# Mutating a nanobody against an AlpA family phage regulatory protein

The target is an AlpA family phage regulatory protein from Thermodesulfobacteriota.

Target sequence: MTTHKTTQGKSNEFATPKLLRLRQVLQIIPVSRSTWWSGVRDGRFPRPIKLSIGCTCWRESDVLRLVEGENSTRQTD

Starting nanobody, numbered sequentially along the chain: QVQLQESGGGLVQAGGSLRLSCKASGIILRNYIVTWYRQAPGKERELVALINPEGGEYTVDSVKGRFTISRDNVQNTVYLEMNNLKPEDTAVYYCNALDLEGNLRYWGQGTQVTVSS

All structures and binding outcomes here are computed, and none has been measured.

## CDR3 and the target backbone

Here is how R105K comes out: it is predicted to bind the target less well than the starting parent sequence. In CDR3, R105 hydrogen-bonds to the backbone of target L66 and V67, whereas lysine bonds to that of E68. The charge is conserved, so the difference probably lies in arginine's broad guanidinium group, which can span neighbouring carbonyls.

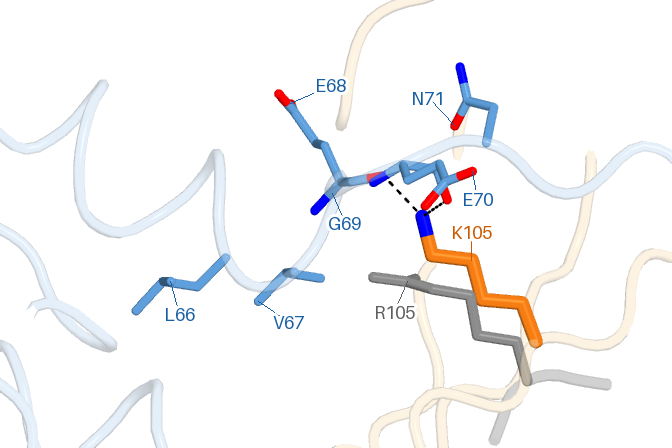
R105K beside target residues L66 to N71, with the old side chain in gray, the new one in orange and the target in blue. Each close-up shows one of several predicted models, with close polar atoms joined by dashes; the text goes by what most predictions agree on, which may be fewer bonds.

## CDR2 and its neighbours

With E54G/G56N, both in CDR2, the modelled interaction is disfavoured. Glycine gives up E54's packing on target P30, while N56 settles against target Q27, which G56 only grazed. Elsewhere, binder L47 gains contact with target V67, but binder N52 loses its hydrogen bond to the target I28 backbone. The new packing apparently does not repay the losses.

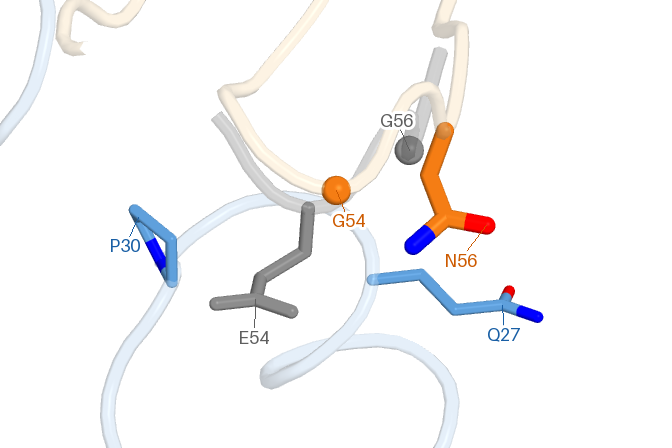
E54G/G56N with target Q27 and P30.

For N52S, predicted affinity falls sharply. The parent's N52 hydrogen-bonds to the backbone of target Q27 and I28 and rests against P30. The variant has no reliable placement on the target, so its contacts cannot be read. Serine is polar too, but probably lacks the reach and bonding geometry of the amide.

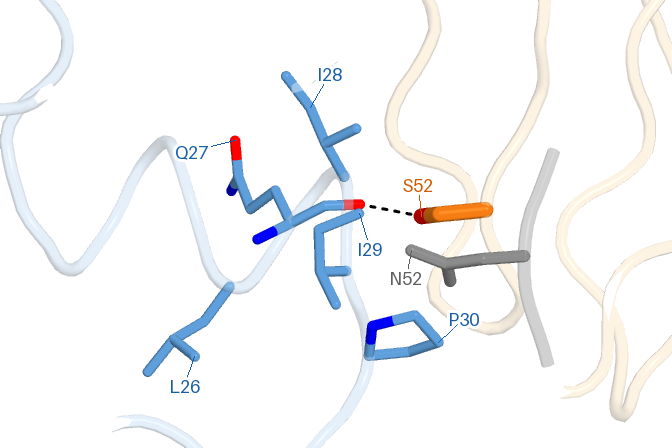
N52S with target residues L26 to P30.

The Y58G/L98V/L100R variant is likely to bind far less avidly than the parent sequence. In CDR2, Y58 lies against target I28, E60 and L64 and hydrogen-bonds to E60. In CDR3, L98 meets target V67 and L100 meets target I29. Removing a ring, shortening one leucine and replacing the other with a charge leaves no convincing complex, though the blame cannot be apportioned.

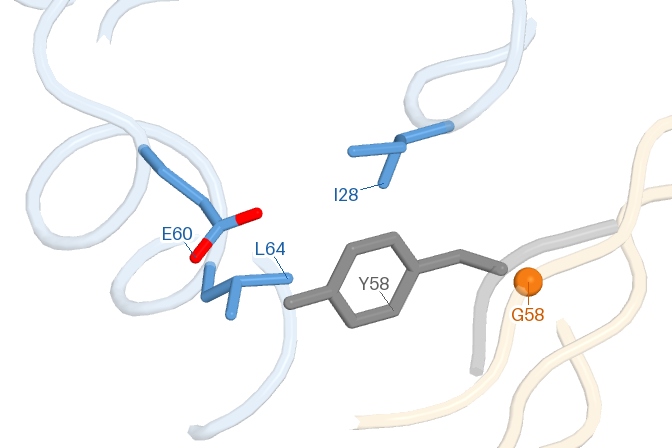
Y58G near target I28, E60 and L64, with the variant overlaid on the parent's pose.

Y58K/Y106W is expected to lower affinity greatly, and its binding mode is uncertain. Lysine could in principle pair with target E60, but it lacks tyrosine's flat face for target I28 and L64. Y106, in CDR3, only brushes target Q75, which makes position 58 the likelier cause.

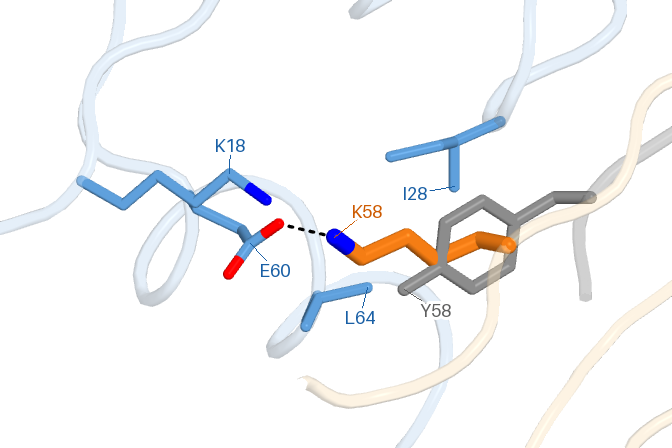
Y58K with target K18, I28, E60 and L64.

According to the model, N52F/Y58M probably weakens binding severely. Phenylalanine cannot make N52's hydrogen bonds to the target backbone, and methionine cannot make Y58's bond to target E60. No dependable pose emerges, which suggests that hydrophobic bulk is not enough at this pair of positions.

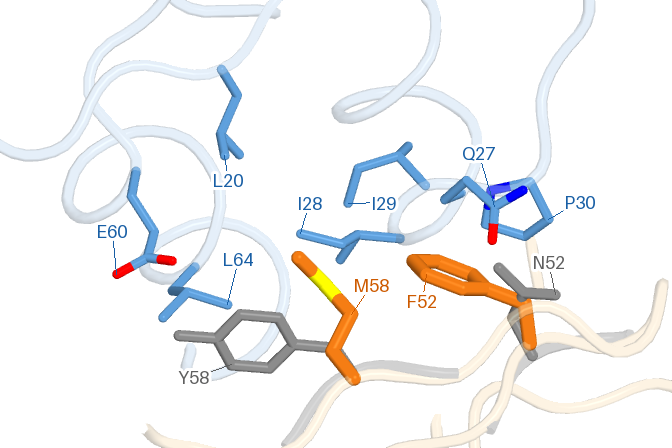
N52F/Y58M near target Q27, I28, P30, E60 and L64, with the variant overlaid on the parent's pose.

The picture for L50G/G56M is one of much weaker predicted binding. L50, in CDR2, sits against target I28 and V67, and glycine would leave that nonpolar surface uncovered. Methionine also adds bulk where G56 skims target Q27. Without a trustworthy pose, either remains a possible cause.

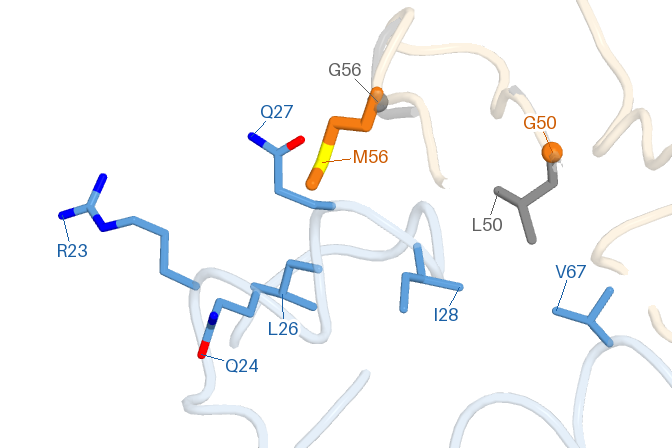
L50G/G56M near target Q27, I28 and V67, with the variant overlaid on the parent's pose.

Under Y58L, the computed interaction is strongly disfavoured, and the binder finds no clear docking position. This variant isolates position 58. Leucine is hydrophobic enough for target I28 and L64, but it is shorter than tyrosine and has no hydroxyl for target E60. I infer that the site needs the ring, the hydrogen bond or both.

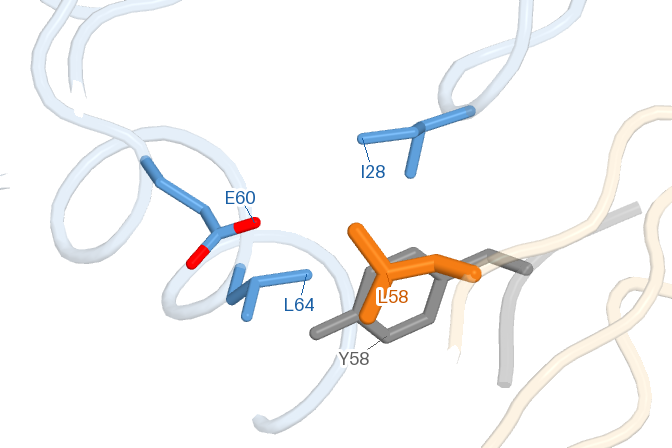
Y58L with target I28, E60 and L64.

## CDR1 and the rim of the interface

For I28L, in the binder's CDR1, predicted affinity is about maintained, and the parent sequence stays as it is. Neither side chain makes lasting contact with the target, so exchanging these isomers presumably changes little at the interface.

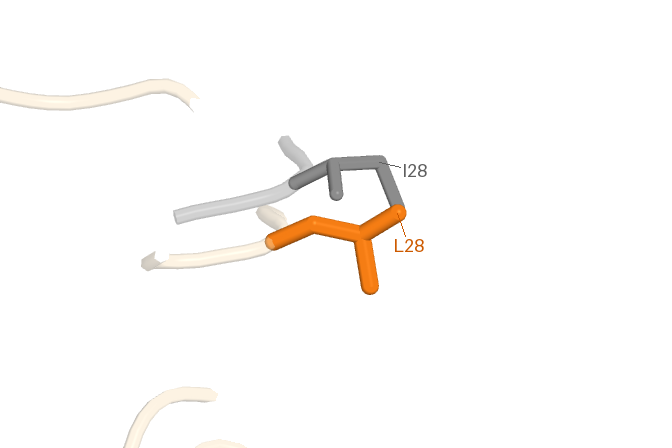
Binder I28L, with no target residue close enough to show.

The P53H/Y58E variant is likely to bind much less avidly than the parent sequence, and it cannot be placed with confidence. P53 rests on target P30 and may help shape CDR2. Glutamate at 58 removes the ring and would bring a negative charge close to target E60. Given Y58L, losing the tyrosine could be explanation enough.

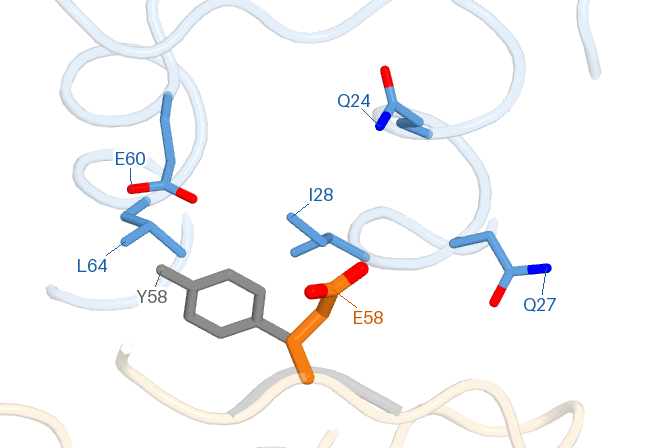
Y58E near target I28, E60 and L64, with the variant overlaid on the parent's pose.

N31F/E54N/E101G is expected to raise affinity, and it becomes the parent sequence. Position 31, in CDR1, has no stable target contact before or after. N54 keeps the packing that E54 had on target P30, and G101, in CDR3, drops a faint touch on target V31. The contacts do not explain the gain, although shedding negative charge near this nonpolar patch might help.

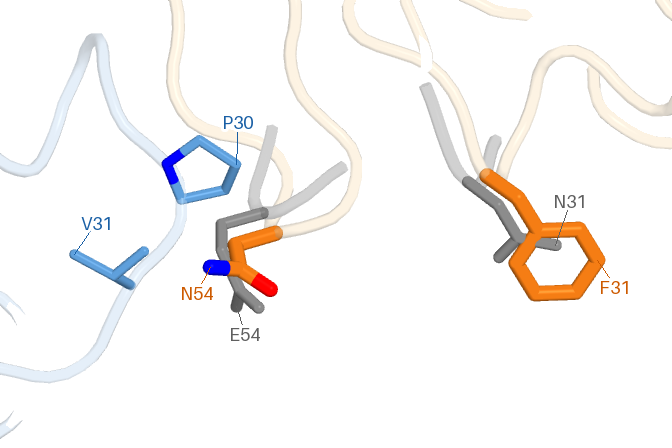
N31F and E54N, with target P30 and V31.

By the model's reckoning, G102S probably boosts affinity further, and it too is carried forward. Neither residue holds a contact with the target, so the cause appears indirect. Serine allows fewer backbone conformations than glycine and might steady CDR3.

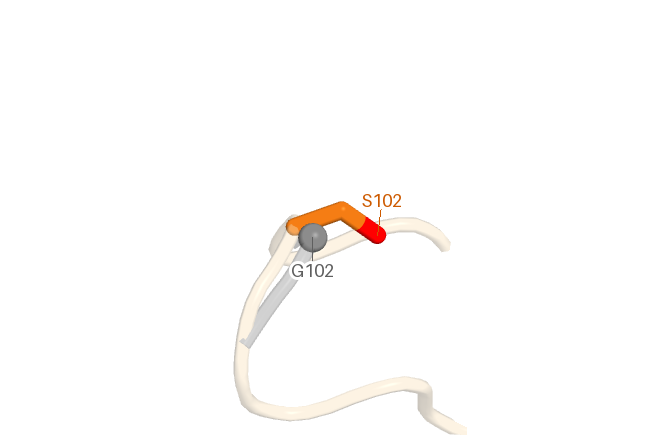
G102S, with the parent overlaid on the new pose and no target residue close enough to show.

## Around target P30 and V67

With N52V/Y58K, the upshot is far poorer predicted binding than the new parent's, with no credible pose. Valine has no side-chain donor for the backbone of target Q27 and I28, and lysine again removes the ring from target I28 and L64. Both positions have already proved sensitive to single mutations.

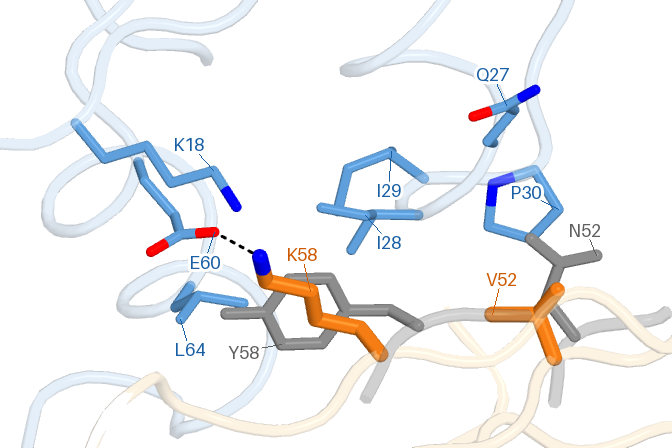
N52V/Y58K with target K18, Q27 to P30, E60 and L64.

Under I33K/P53L/L98R, the modelled interaction is heavily disfavoured. I33 in CDR1 and P53 in CDR2 both lean on target P30, while L98 covers target V67. The variant's orientation is unresolved, but burying lysine and arginine against nonpolar residues would be costly, and replacing the proline could loosen CDR2.

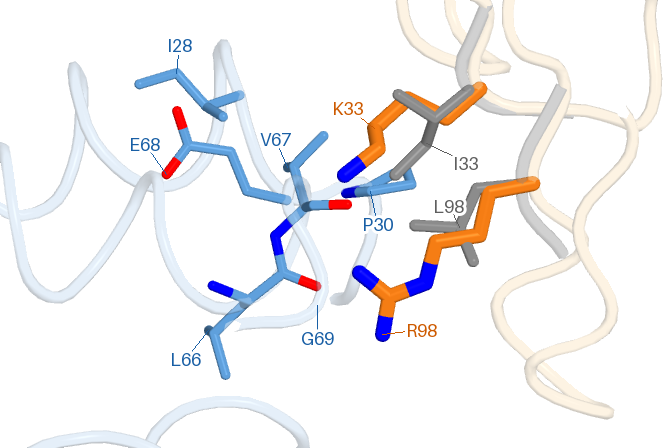
I33K and L98R near target P30 and V67, with the variant overlaid on the parent's pose.

For N54E/G101E, predicted affinity worsens. This restores the original glutamates while keeping F31 and S102. Position 54 still packs on target P30, and 101 has no persistent contact either way, so the contacts offer no explanation. The result does suggest that at least one glutamate is a liability, without saying which.

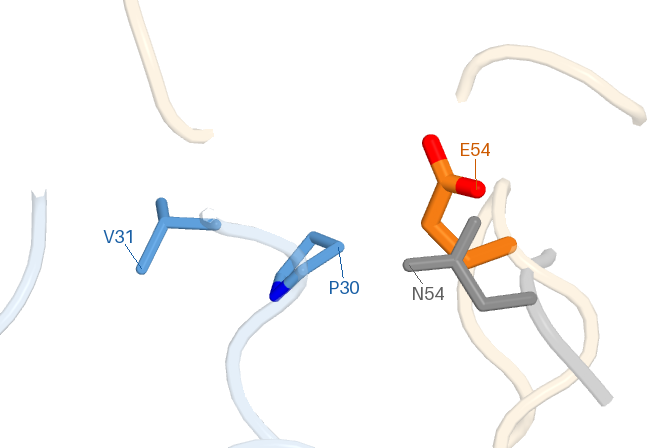
N54E with target P30 and V31.

The I33F variant is likely to bind far less avidly than the parent sequence. Isoleucine packs on target P30, and the ring extends that contact to target I29 and V67, but binder P53 loses its own hold on P30. The larger side chain may wedge CDR2 away, so touching more of the target need not mean fitting it better.

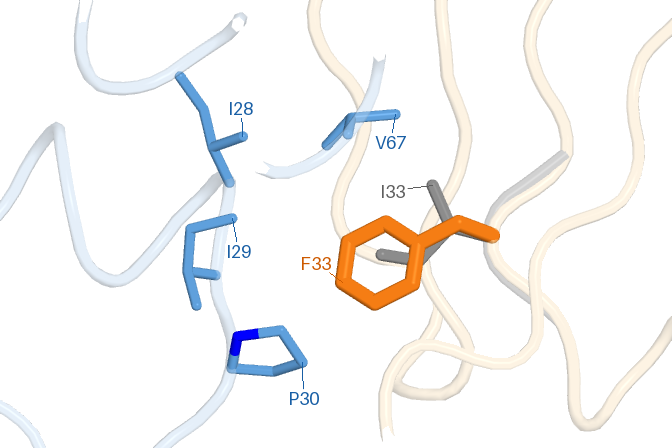
I33F with target I28, I29, P30 and V67, the parent overlaid on the new pose.

N52H/Y58L/R105E is expected to reduce affinity drastically, and it yields no well-defined complex. Histidine changes the geometry with which N52 bonds to the target backbone, and Y58L was already damaging alone. Glutamate cannot donate the hydrogen bond that R105 makes, in this parent, to the backbone of target V67.

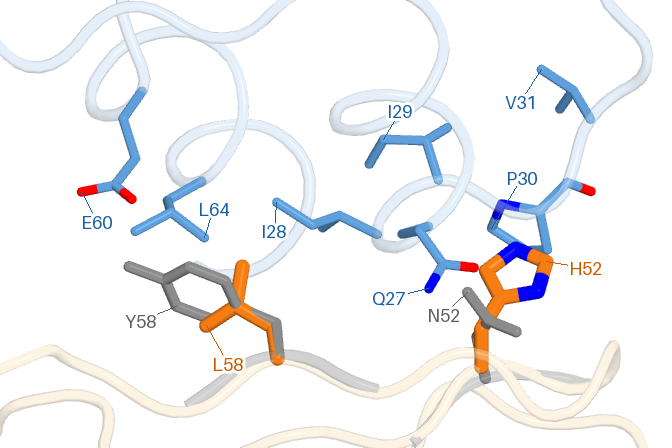
N52H and Y58L near target Q27 to V31, E60 and L64, with the variant overlaid on the parent's pose.

In the model, L100F/L104R probably strengthens binding, and both CDR3 mutations are kept. In this parent, L100 only skims target I29, P30, V31 and L66. Phenylalanine packs against all of them and reaches target F45 as well, apparently filling a hydrophobic hollow. Position 104 stays clear of the target, so F100 is the plausible source of the gain, although it is not tested alone.

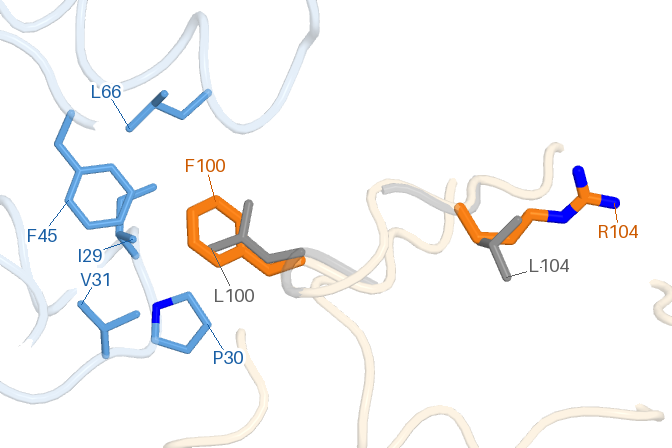
L100F/L104R with target I29, P30, V31, F45 and L66.

## What the target wants from a binder

The best design carries N31F/E54N/L100F/E101G/G102S/L104R. It has a confidently modelled interface and is predicted to bind far better than the starting nanobody.

Final sequence: QVQLQESGGGLVQAGGSLRLSCKASGIILRFYIVTWYRQAPGKERELVALINPNGGEYTVDSVKGRFTISRDNVQNTVYLEMNNLKPEDTAVYYCNALDFGSNRRYWGQGTQVTVSS

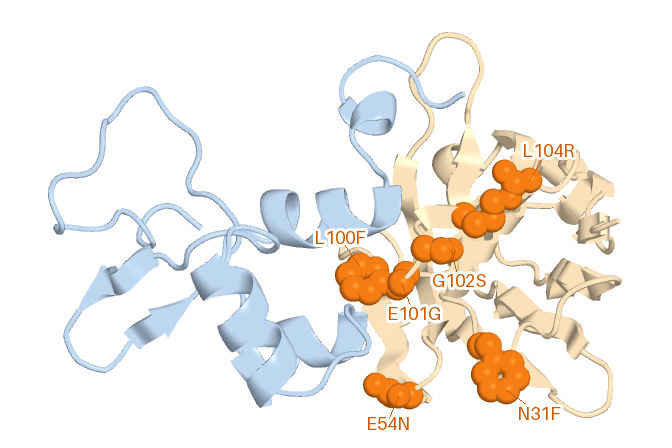
The final complex, with the target in pale blue, the binder in pale orange and the mutated side chains as orange spheres.

The predictions favour a close hydrophobic fit secured by well-placed hydrogen bonds. The clearest preferences are for asparagine at binder 52, bonding to the backbone of target Q27 and I28, and tyrosine at 58, covering target I28 and L64 while bonding to E60. At 105, arginine suits the backbone around target V67 better than lysine does.

Around these, binder I33, P53 and N54 meet target P30, while I33, L50 and L98 cover target V67. An aromatic ring appears welcome at 100, against target I29, P30, V31, F45 and L66, but not at 33. The framework adds Y37 and L47 against target E68 and a salt bridge from D61 to target K18, none of which is tested by mutation.

The predictions argue against replacing N52 or Y58, enlarging I33, or restoring glutamates at both 54 and 101. Stripping away the nonpolar side chains at 50 and 98, or burying charge against the target's hydrophobic patch, also looks unfavourable, though that evidence comes from combined mutations. Finally, they favour serine over glycine at 102, so loop positions that make no steady contact with the target deserve attention too.